Scientist: The target is a YybH family protein from Salegentibacter: MKNSISLLMFILLISLSVHSQTAPANSANVEDVIHERTQMMVQKINDGDHKSFASFFAEDATMKLTGTEAFTGREAIAEAHRPMTENGMQIEIESDEIFYNEDFVTETGSYKIFTADGEQVDYGDFMTLWKNIDGNWQIYRDVISSSGK
The starting design is an antibody Fv: VH: DVQLQESGPSLVKPSQTLSLTCSVTGDSVTSGSWSWIRKFPGNRLEYMGYVNKSGEAIYNPSLKSRISITRDTSKNQYYLDLNSVTTEDTATYYCANYLGPYWGQGTLVTVSA VL: DIVLTQSPATLSVTPGNSVSLSCRASQSVLFLLHWYQQKSHESPRLLIKYAKVRESGIPSRFSGSGSGTDFTLSINSVETEDFGMYFCQQVFAPNQTFGGGTKLEIK

Predicted structure:
Amino acid sequence: MKNSISLLMFILLISLSVHSQTAPANSANVEDVIHERTQMMVQKINDGDHKSFASFFAEDATMKLTGTEAFTGREAIAEAHRPMTENGMQIEIESDEIFYNEDFVTETGSYKIFTADGEQVDYGDFMTLWKNIDGNWQIYRDVISSSGK
Amino acid sequence: DVQLQESGPSLVKPSQTLSLTCSVTGDSVTSGSWSWIRKFPGNRLEYMGYVNKSGEAIYNPSLKSRISITRDTSKNQYYLDLNSVTTEDTATYYCANYLGPYWGQGTLVTVSA
Amino acid sequence: DIVLTQSPATLSVTPGNSVSLSCRASQSVLFLLHWYQQKSHESPRLLIKYAKVRESGIPSRFSGSGSGTDFTLSINSVETEDFGMYFCQQVFAPNQTFGGGTKLEIK
């Protein structure tokens, strides 16, 4: 009877040791890649290049902004950003969480948009679904929730 | 210190091409994007289109078959050409930087036989 | 096209009183809406950009609010130089559009 308790304690100790392992290195590498791609994409907007910004999206990507119909495809996504880039607007993005599963990454975070003169005109949160397409991480679905009033 | 000035004819006959020039001072025409806007009798404003920093023009779809907006970087000017005009094209024409705040004084163009 | 409907068409006000001018878009334009003033024989004057940002040199009695489809230009304590036409403009779509205007006139 008393040997059953000792065996249970060993099983628990082994389970605790196994569950304390760190995340796989592949997950950490993907997080760094996605973070880098997000910053490169934001830089294209901040440089005034809405066409290069849109190249980070898959050809059949959709982008949903607060209060608009979804934009489908790179051309529509680029055109939706032309007024911002041609007016010198600046975007700040802060990534929060990155969830990796095989060929998909979900990135969450927050954003702020400023005029060229530094006035904040919008802020909010985003959720971006990245897809690995032929070894290249591209945005497949993007949802932006404005908190501006 | 950016200034824009429209120039061109004040009278154009129906079916002809309306051609206007905007002269830009205080900035380079390649450093900004530049628009044409018109105001009809009765205070209706219509955005006609713009030329961006790379020289690509974007037009109001209702004018797409008749309009051309171009620029000349050596003269620091940009242009409006509106083909096949009718009396309904009578308006005050403005050049302006993309999204403001700089506007020309405007030039009234009358389309009349 | 994105249609901007301004109301009222004419607004009569006694100087010193405050007014609000409405602009309603047929679909969301986010924050991408500008307000202009135009007096007789003058070029349009940018008052408010991006719904809320006052242009440099514009008196603080002018303010803008709203987002999406419903926008307001407010003028606190109207002055005699404020009478004239007011237009909203959406800059969301490449095919930009203006509202039909509101005439602000002395009561």
């Amino acid at each position: 009877m008393k040997n059953s308790i000792s065996l249970l304690m060993f099983i628990l100790l082994i389970s605790l040791s196994v569950h304390s392992q760190t995340a796989p290195a592949n997950s950490a590498n993907v997080e760094d890649v996605i973070h880098e791609r997000t910053q490169m994409m934001v830089q294209k907007i901040n440089d005034g290049d809405h066409k290069s910004f849109a190249s980070f999206f898959a050809e059949d990507a959709t982008m949903k902004l607060t209060g608009t119909e979804a934009f489908t495809g790179r051309e529509a996504i680029a055109e939706a950003h032309r007024p911002m880039t041609e007016n010198g607007m600046q975007i700040e993005i802060e990534s929060d969480e990155i969830f990796y599963n095989e060929d998909f990454v979900t990135e969450t975070g927050s954003y702020k948009i400023f005029t060229a003169d530094g006035e904040q005109v919008d802020y909010g949160d985003f959720m971006t679904l990245w897809k690995n397409i032929d070894g290249n991480w591209q945005i497949y679905r993007d949802v932006i929730s404005s908190s501006g009033k | 210190d950016v200034q824009l000035q429209e120039s061109g004819p004040s009278l154009v006959k129906p079916s002809q091409t309306l051609s206007l020039t905007c002269s830009v001072t205080g900035d380079s025409v390649t450093s900004g994007s530049w628009s044409w806007i018109r105001k009809f009798p009765g205070n209706r404003l219509e955005y006609m289109g713009y030329v961006n920093k790379s020289g690509e023009a974007i037009y109001n779809p209702s004018l797409k078959s008749r309009i051309s907006i171009t620029r000349d970087t050596s003269k620091n000017q940009y242009y409006l050409d509106l083909n096949s005009v009718t009396t309904e094209d009578t308006a005050t024409y403005y050049c302006a930087n993309y999204l403001g705040p700089y506007w020309g004084q405007g030039t009234l163009v009358t389309v009349s036989a | 096209d994105i249609v901007l409907t301004q109301s009222p068409a004419t607004l009569s006000v006694t100087p010193g009183n405050s007014v609000s001018l409405s602009c309603r878009a047929s679909q969301s334009v986010l924050f991408l809406l500008h307000w202009y003033q135009q007096k007789s024989h003058e070029s349009p004057r940018l008052l408010i950009k991006y719904a809320k940002v006052r242009e440099s040199g514009i008196p603080s009695r002018f303010s803008g609010s709203g987002s999406g489809t419903d926008f307001t230009l407010s003028i606190n304590s109207v002055e005699t130089e404020d009478f004239g036409m007011y237009f909203c403009q959406q800059v969301f779509a490449p095919n930009q559009t203006f509202g039909g205007g509101t005439k602000l006139e002395i009561k």
How does it sit?

Colleague: Every structure and outcome here is computed, not measured. HC and LC mark the antibody's heavy and light chains, each numbered sequentially; unprefixed residues are the target's. HC Y50, HC Y98 and HC L99 meet the helical residues E86 and N87. LC F31 and LC Y50 share a largely hydrophobic patch around M89 and V121, while LC S28, LC L30 and LC F92 lie along the loop carrying G67, T68 and F71.

Scientist: The first trial is LC V53H, replacing a CDR-L2 valine that rests against E119. Does the variant bind less tightly?

Colleague: Yes, it is predicted to, so the starting design remains the parent. Histidine hydrogen-bonds to E119 and reaches V121, and HC E56 gains a salt bridge with R82. These added contacts don't explain the decline.

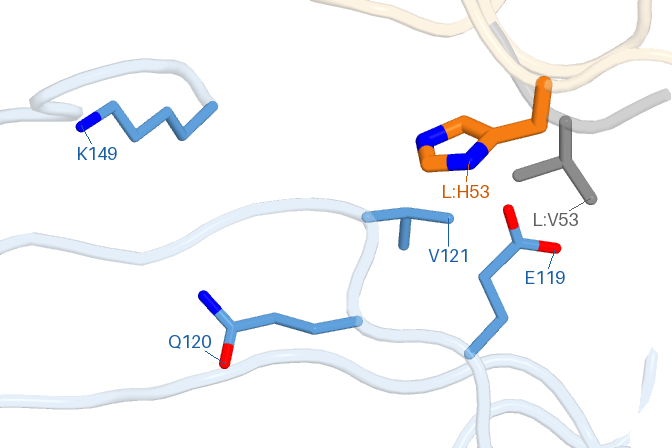
LC V53H near E119 and V121, with the old side chain gray, the new one orange and target residues blue. In every panel, a dashed line is a polar contact in that particular model; the description keeps to bonds found in a majority of the models.

Scientist: HC L99, in CDR-H3, leans on N87. Does HC L99Q favour or disfavour binding?

Colleague: It strongly favours predicted binding and gives a new parent. Glutamine hydrogen-bonds to the E86 backbone, suggesting that an amide suits this polar spot. Elsewhere, HC E56 pairs with R82 and HC Y98 reaches N87, while LC F31 leaves M89.

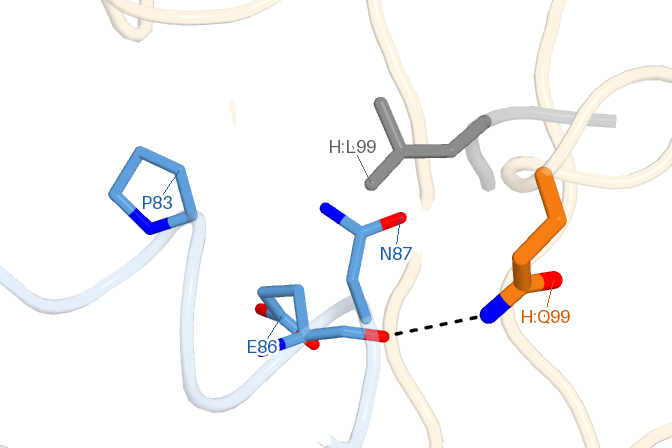
HC L99Q beside P83, E86 and N87.

Scientist: HC S33 grazes E86, while LC Y50 hydrogen-bonds to N87 and covers M89, T115 and V121. Is binding lost with HC S33G plus LC Y50S?

Colleague: Yes, modelled binding declines, and neither is kept. Glycine has no stable contact, serine retains only V121, and HC Q99 shifts its hydrogen bond to the N87 backbone. Losing the tyrosine's broad coverage is a plausible cause, though the mutations aren't separated.

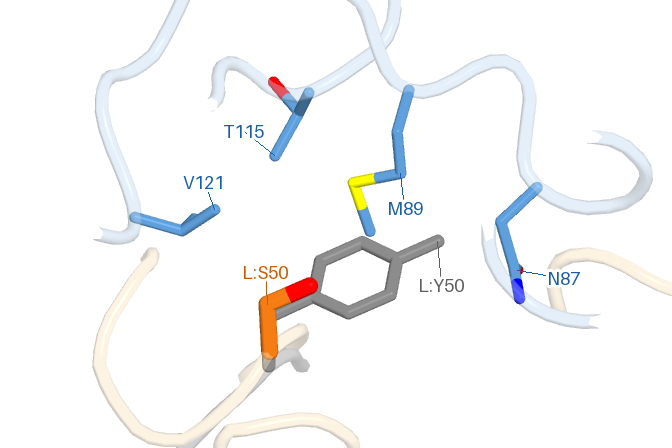
LC Y50S with N87, M89, T115 and V121.

Scientist: Is HC Q99H, replacing the glutamine bonded to the E86 backbone, likely to hurt the interaction?

Colleague: Yes, the prediction is that it hurts, so glutamine stays. Histidine lies against N87, as leucine does in the starting design. Both lack the backbone hydrogen bond, which may be why both trail glutamine.

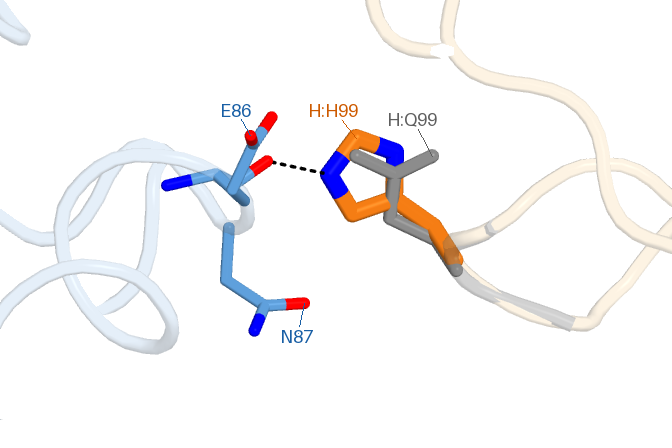
HC Q99H next to E86 and N87.

Scientist: LC F31, in CDR-L1, sits on the strand residues I113, V121 and D122. How does LC F31L alter recognition?

Colleague: Predicted recognition worsens sharply, and the parent stands. Leucine keeps V121 and D122 but misses I113. Despite gains by neighbouring residues, the HC Q99 hydrogen bond goes, as does the contact between LC F92 and T68. The broad phenyl ring probably fits this surface better.

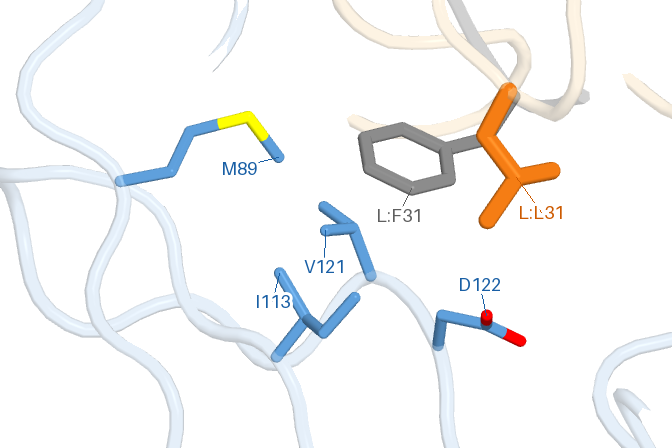
LC F31L among M89, I113, V121 and D122.

Scientist: HC P101, in CDR-H3, has no lasting target contact. True or false: HC P101D binds less tightly than the parent.

Colleague: False; computed binding is roughly equal, and proline is retained. Aspartate doesn't engage the target either, though LC F31 regains M89. The position seems too distant for the new charge to matter.

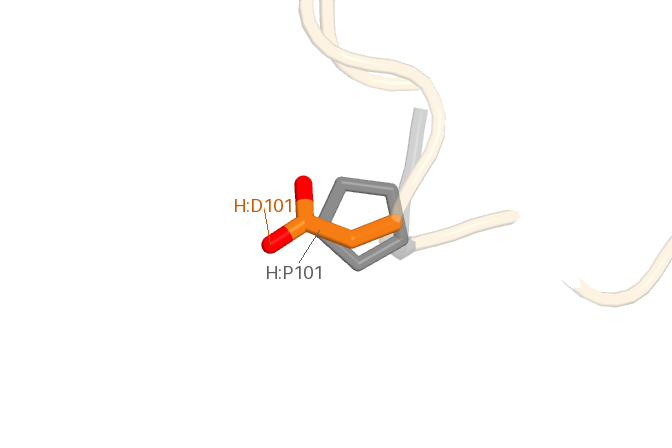
HC P101D, with no target residue near enough to draw.

Scientist: LC S28 lies against G67. Does LC S28R work for or against binding?

Colleague: Heavily against it in the prediction, so serine stays. Arginine touches both T66 and G67 but finds no salt bridge. A long, charged side chain may be awkward beside this loop, although the contacts don't account for so large a drop.

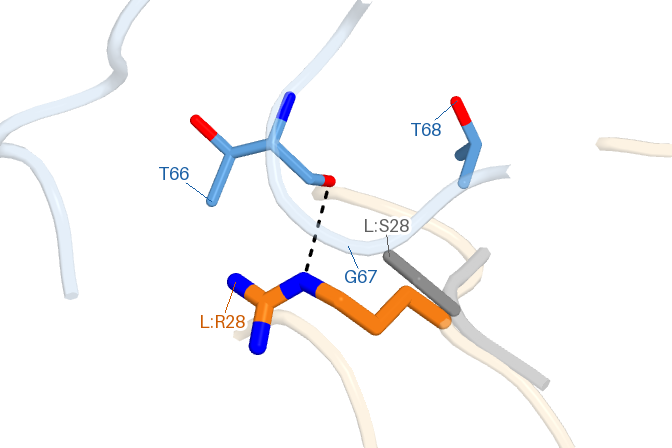
LC S28R alongside T66, G67 and T68.

Scientist: HC E56 forms the salt bridge with R82, and LC F31 covers I113, V121 and D122. Is binding lost with HC E56L plus LC F31I?

Colleague: Yes, predicted binding falls steeply, and both are dropped. The antibody adopts a different pose, with the leucine on E75 and the isoleucine on M89. Removing the charge pair, the aromatic ring or both could unseat it.

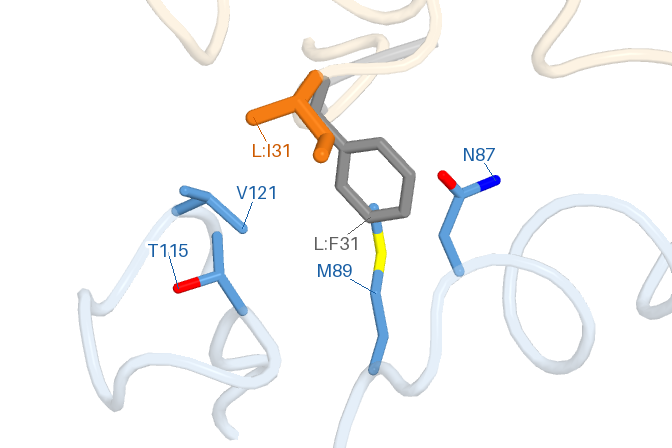
LC F31I near N87, M89, T115 and V121, with the old binder overlaid on the new pose.

Scientist: LC L32, in CDR-L1, only brushes P83. Is LC L32W likely to hurt?

Colleague: No, it is expected to help, and this variant becomes the parent. Tryptophan spreads across P83, M84, N87 and M89, though HC Y98 loses N87. The large indole appears to fill space that leucine leaves open, against nonpolar proline and methionine side chains.

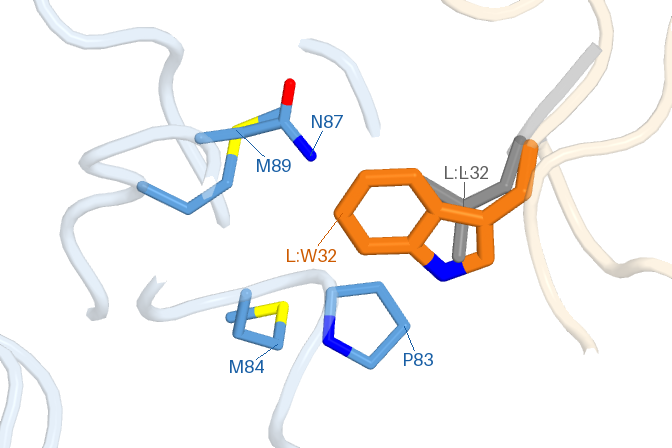
LC L32W with P83, M84, N87 and M89.

Scientist: HC I58 rests on R82, and LC F31 still meets I113, V121 and D122. How does HC I58A with LC F31Y change recognition?

Colleague: Modelled recognition becomes much worse, so neither carries forward. Alanine loses R82, and tyrosine misses I113. The HC E56 salt bridge also disappears, along with hydrogen bonds from HC Y50 and HC N52 to E86. Isoleucine may support that CDR-H2 network, and the added hydroxyl may suit the hydrophobic patch poorly, but their effects can't be separated.

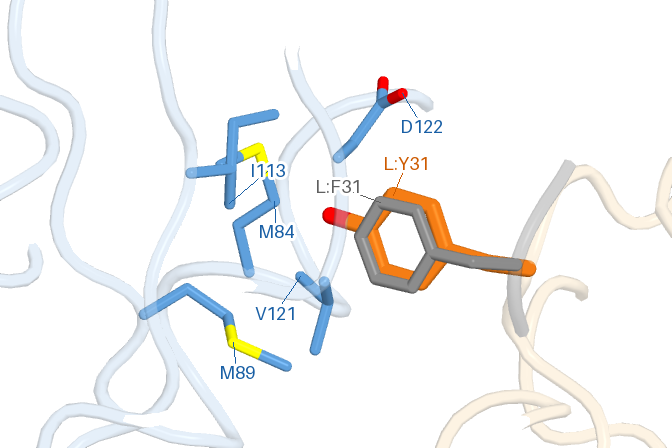
LC F31Y amid M84, M89, I113, V121 and D122.

Scientist: LC L30P with LC F31M changes the leucine touching T68 and that same phenylalanine. True or false: this variant binds less tightly.

Colleague: True, by the prediction, and the parent is unchanged. Proline keeps T68, which LC S28 now also touches, but methionine holds only V121. Reduced coverage of the strands is a likely contributor, though proline could also constrain the loop.

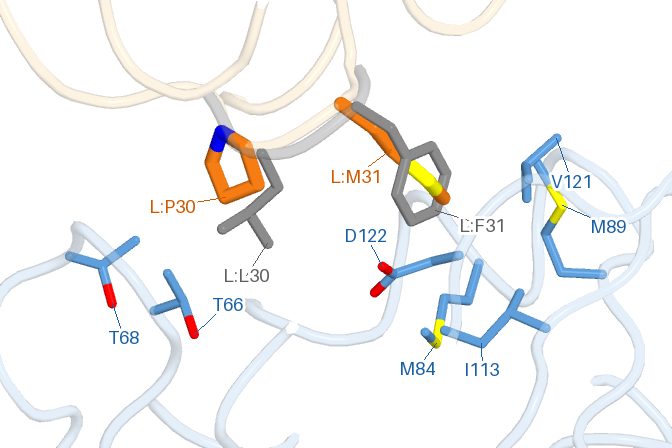
LC L30P and LC F31M near T68, I113, V121 and D122.

Scientist: LC Y50, in CDR-L2, still bonds to N87 and contacts M89, T115 and V121. Does LC Y50I favour or disfavour binding?

Colleague: It greatly disfavours computed binding, so tyrosine stays. Isoleucine keeps M89 and V121 but loses N87 and T115, and the HC hydrogen bonds around E86 and N87 rearrange. Serine at this position loses N87 and T115 too, suggesting that the site needs tyrosine's reach and hydroxyl.

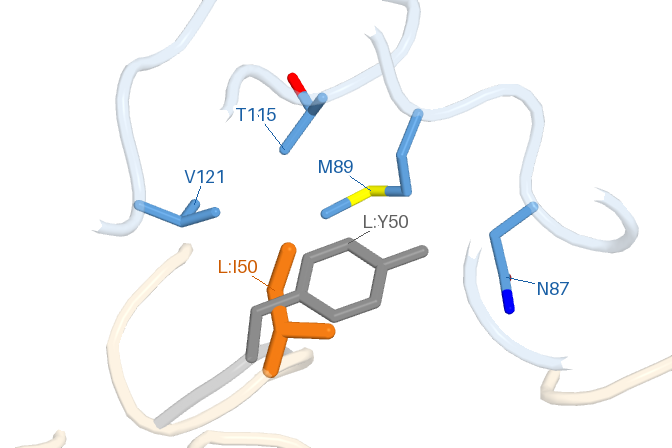
LC Y50I beside N87, M89, T115 and V121.

Scientist: HC A57 makes no consistent contact, and LC V91, in CDR-L3, skims P83. Is binding lost with HC A57K plus LC V91I?

Colleague: No, predicted binding improves, and both enter the parent. Lysine finds no stable partner, while isoleucine lightly touches P83 and N87. Its extra carbon might tighten the fit, but these contacts explain little, and neither mutation can be credited alone.

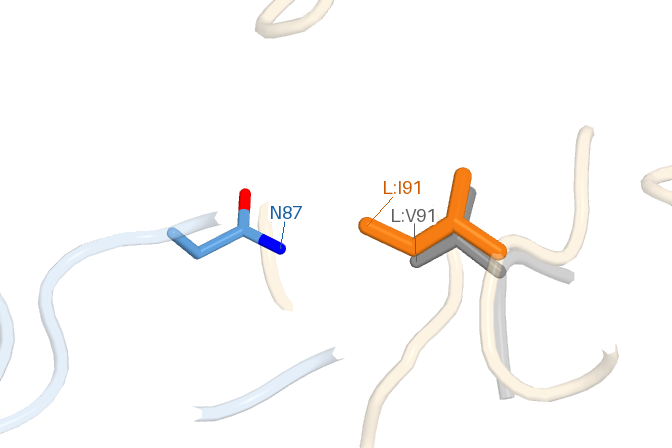
LC V91I next to N87.

Scientist: LC W32 spans P83, M84, N87 and M89. Would LC W32F harm the interaction?

Colleague: No, it is predicted to stay about the same, and the parent keeps tryptophan. Phenylalanine holds P83 and M84, LC F31 picks up M89, and LC K49 forms a salt bridge with D117. A smaller aromatic ring seems sufficient, perhaps because these other contacts compensate.

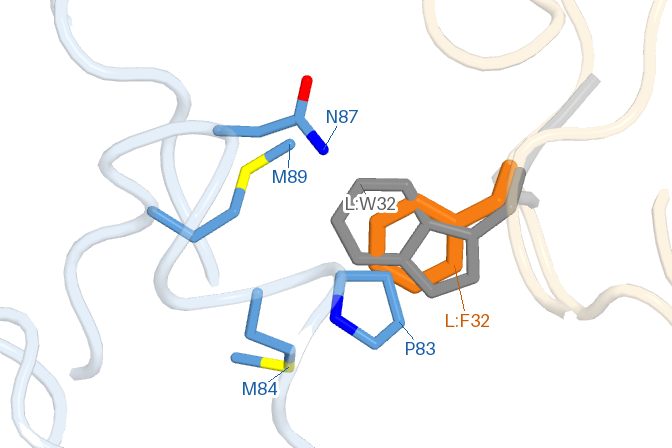
LC W32F with P83, M84, N87 and M89.

Scientist: Which design is best overall?

Colleague: The one carrying HC A57K, HC L99Q, LC L32W and LC V91I. It has a confidently modelled interface and is predicted to bind far better than the start: VH: DVQLQESGPSLVKPSQTLSLTCSVTGDSVTSGSWSWIRKFPGNRLEYMGYVNKSGEKIYNPSLKSRISITRDTSKNQYYLDLNSVTTEDTATYYCANYQGPYWGQGTLVTVSA VL: DIVLTQSPATLSVTPGNSVSLSCRASQSVLFWLHWYQQKSHESPRLLIKYAKVRESGIPSRFSGSGSGTDFTLSINSVETEDFGMYFCQQIFAPNQTFGGGTKLEIK

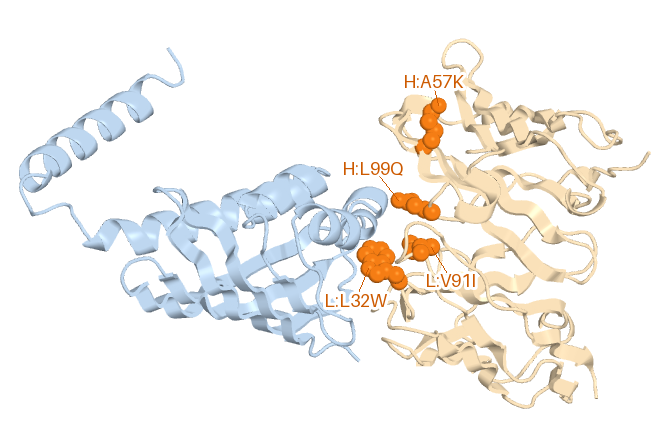
The whole final complex, with the target pale blue, the binder pale orange and side chains that differ from the start as orange spheres.

Scientist: So what does this target want from a binder?

Colleague: The predictions favour an aromatic cluster: phenylalanine at LC 31 over I113, V121 and D122, tryptophan or phenylalanine at LC 32 against P83 and M84, and tyrosine at LC 50, bonding to N87 while covering M89 and V121.

On the helix, they favour polar partners. HC Y50 and HC N52 hydrogen-bond to E86, and HC E56 pairs with R82, which HC I58 also contacts, though none of these is tested alone. Glutamine beats leucine and histidine at HC 99, even if its backbone bond isn't evident in the final complex. HC K57 and LC I91 are supported only as a pair.

They argue against arginine at LC 28, histidine at LC 53 and smaller residues at LC 50. Every variant replacing LC F31 also fares worse, although only leucine is tried there without a second mutation.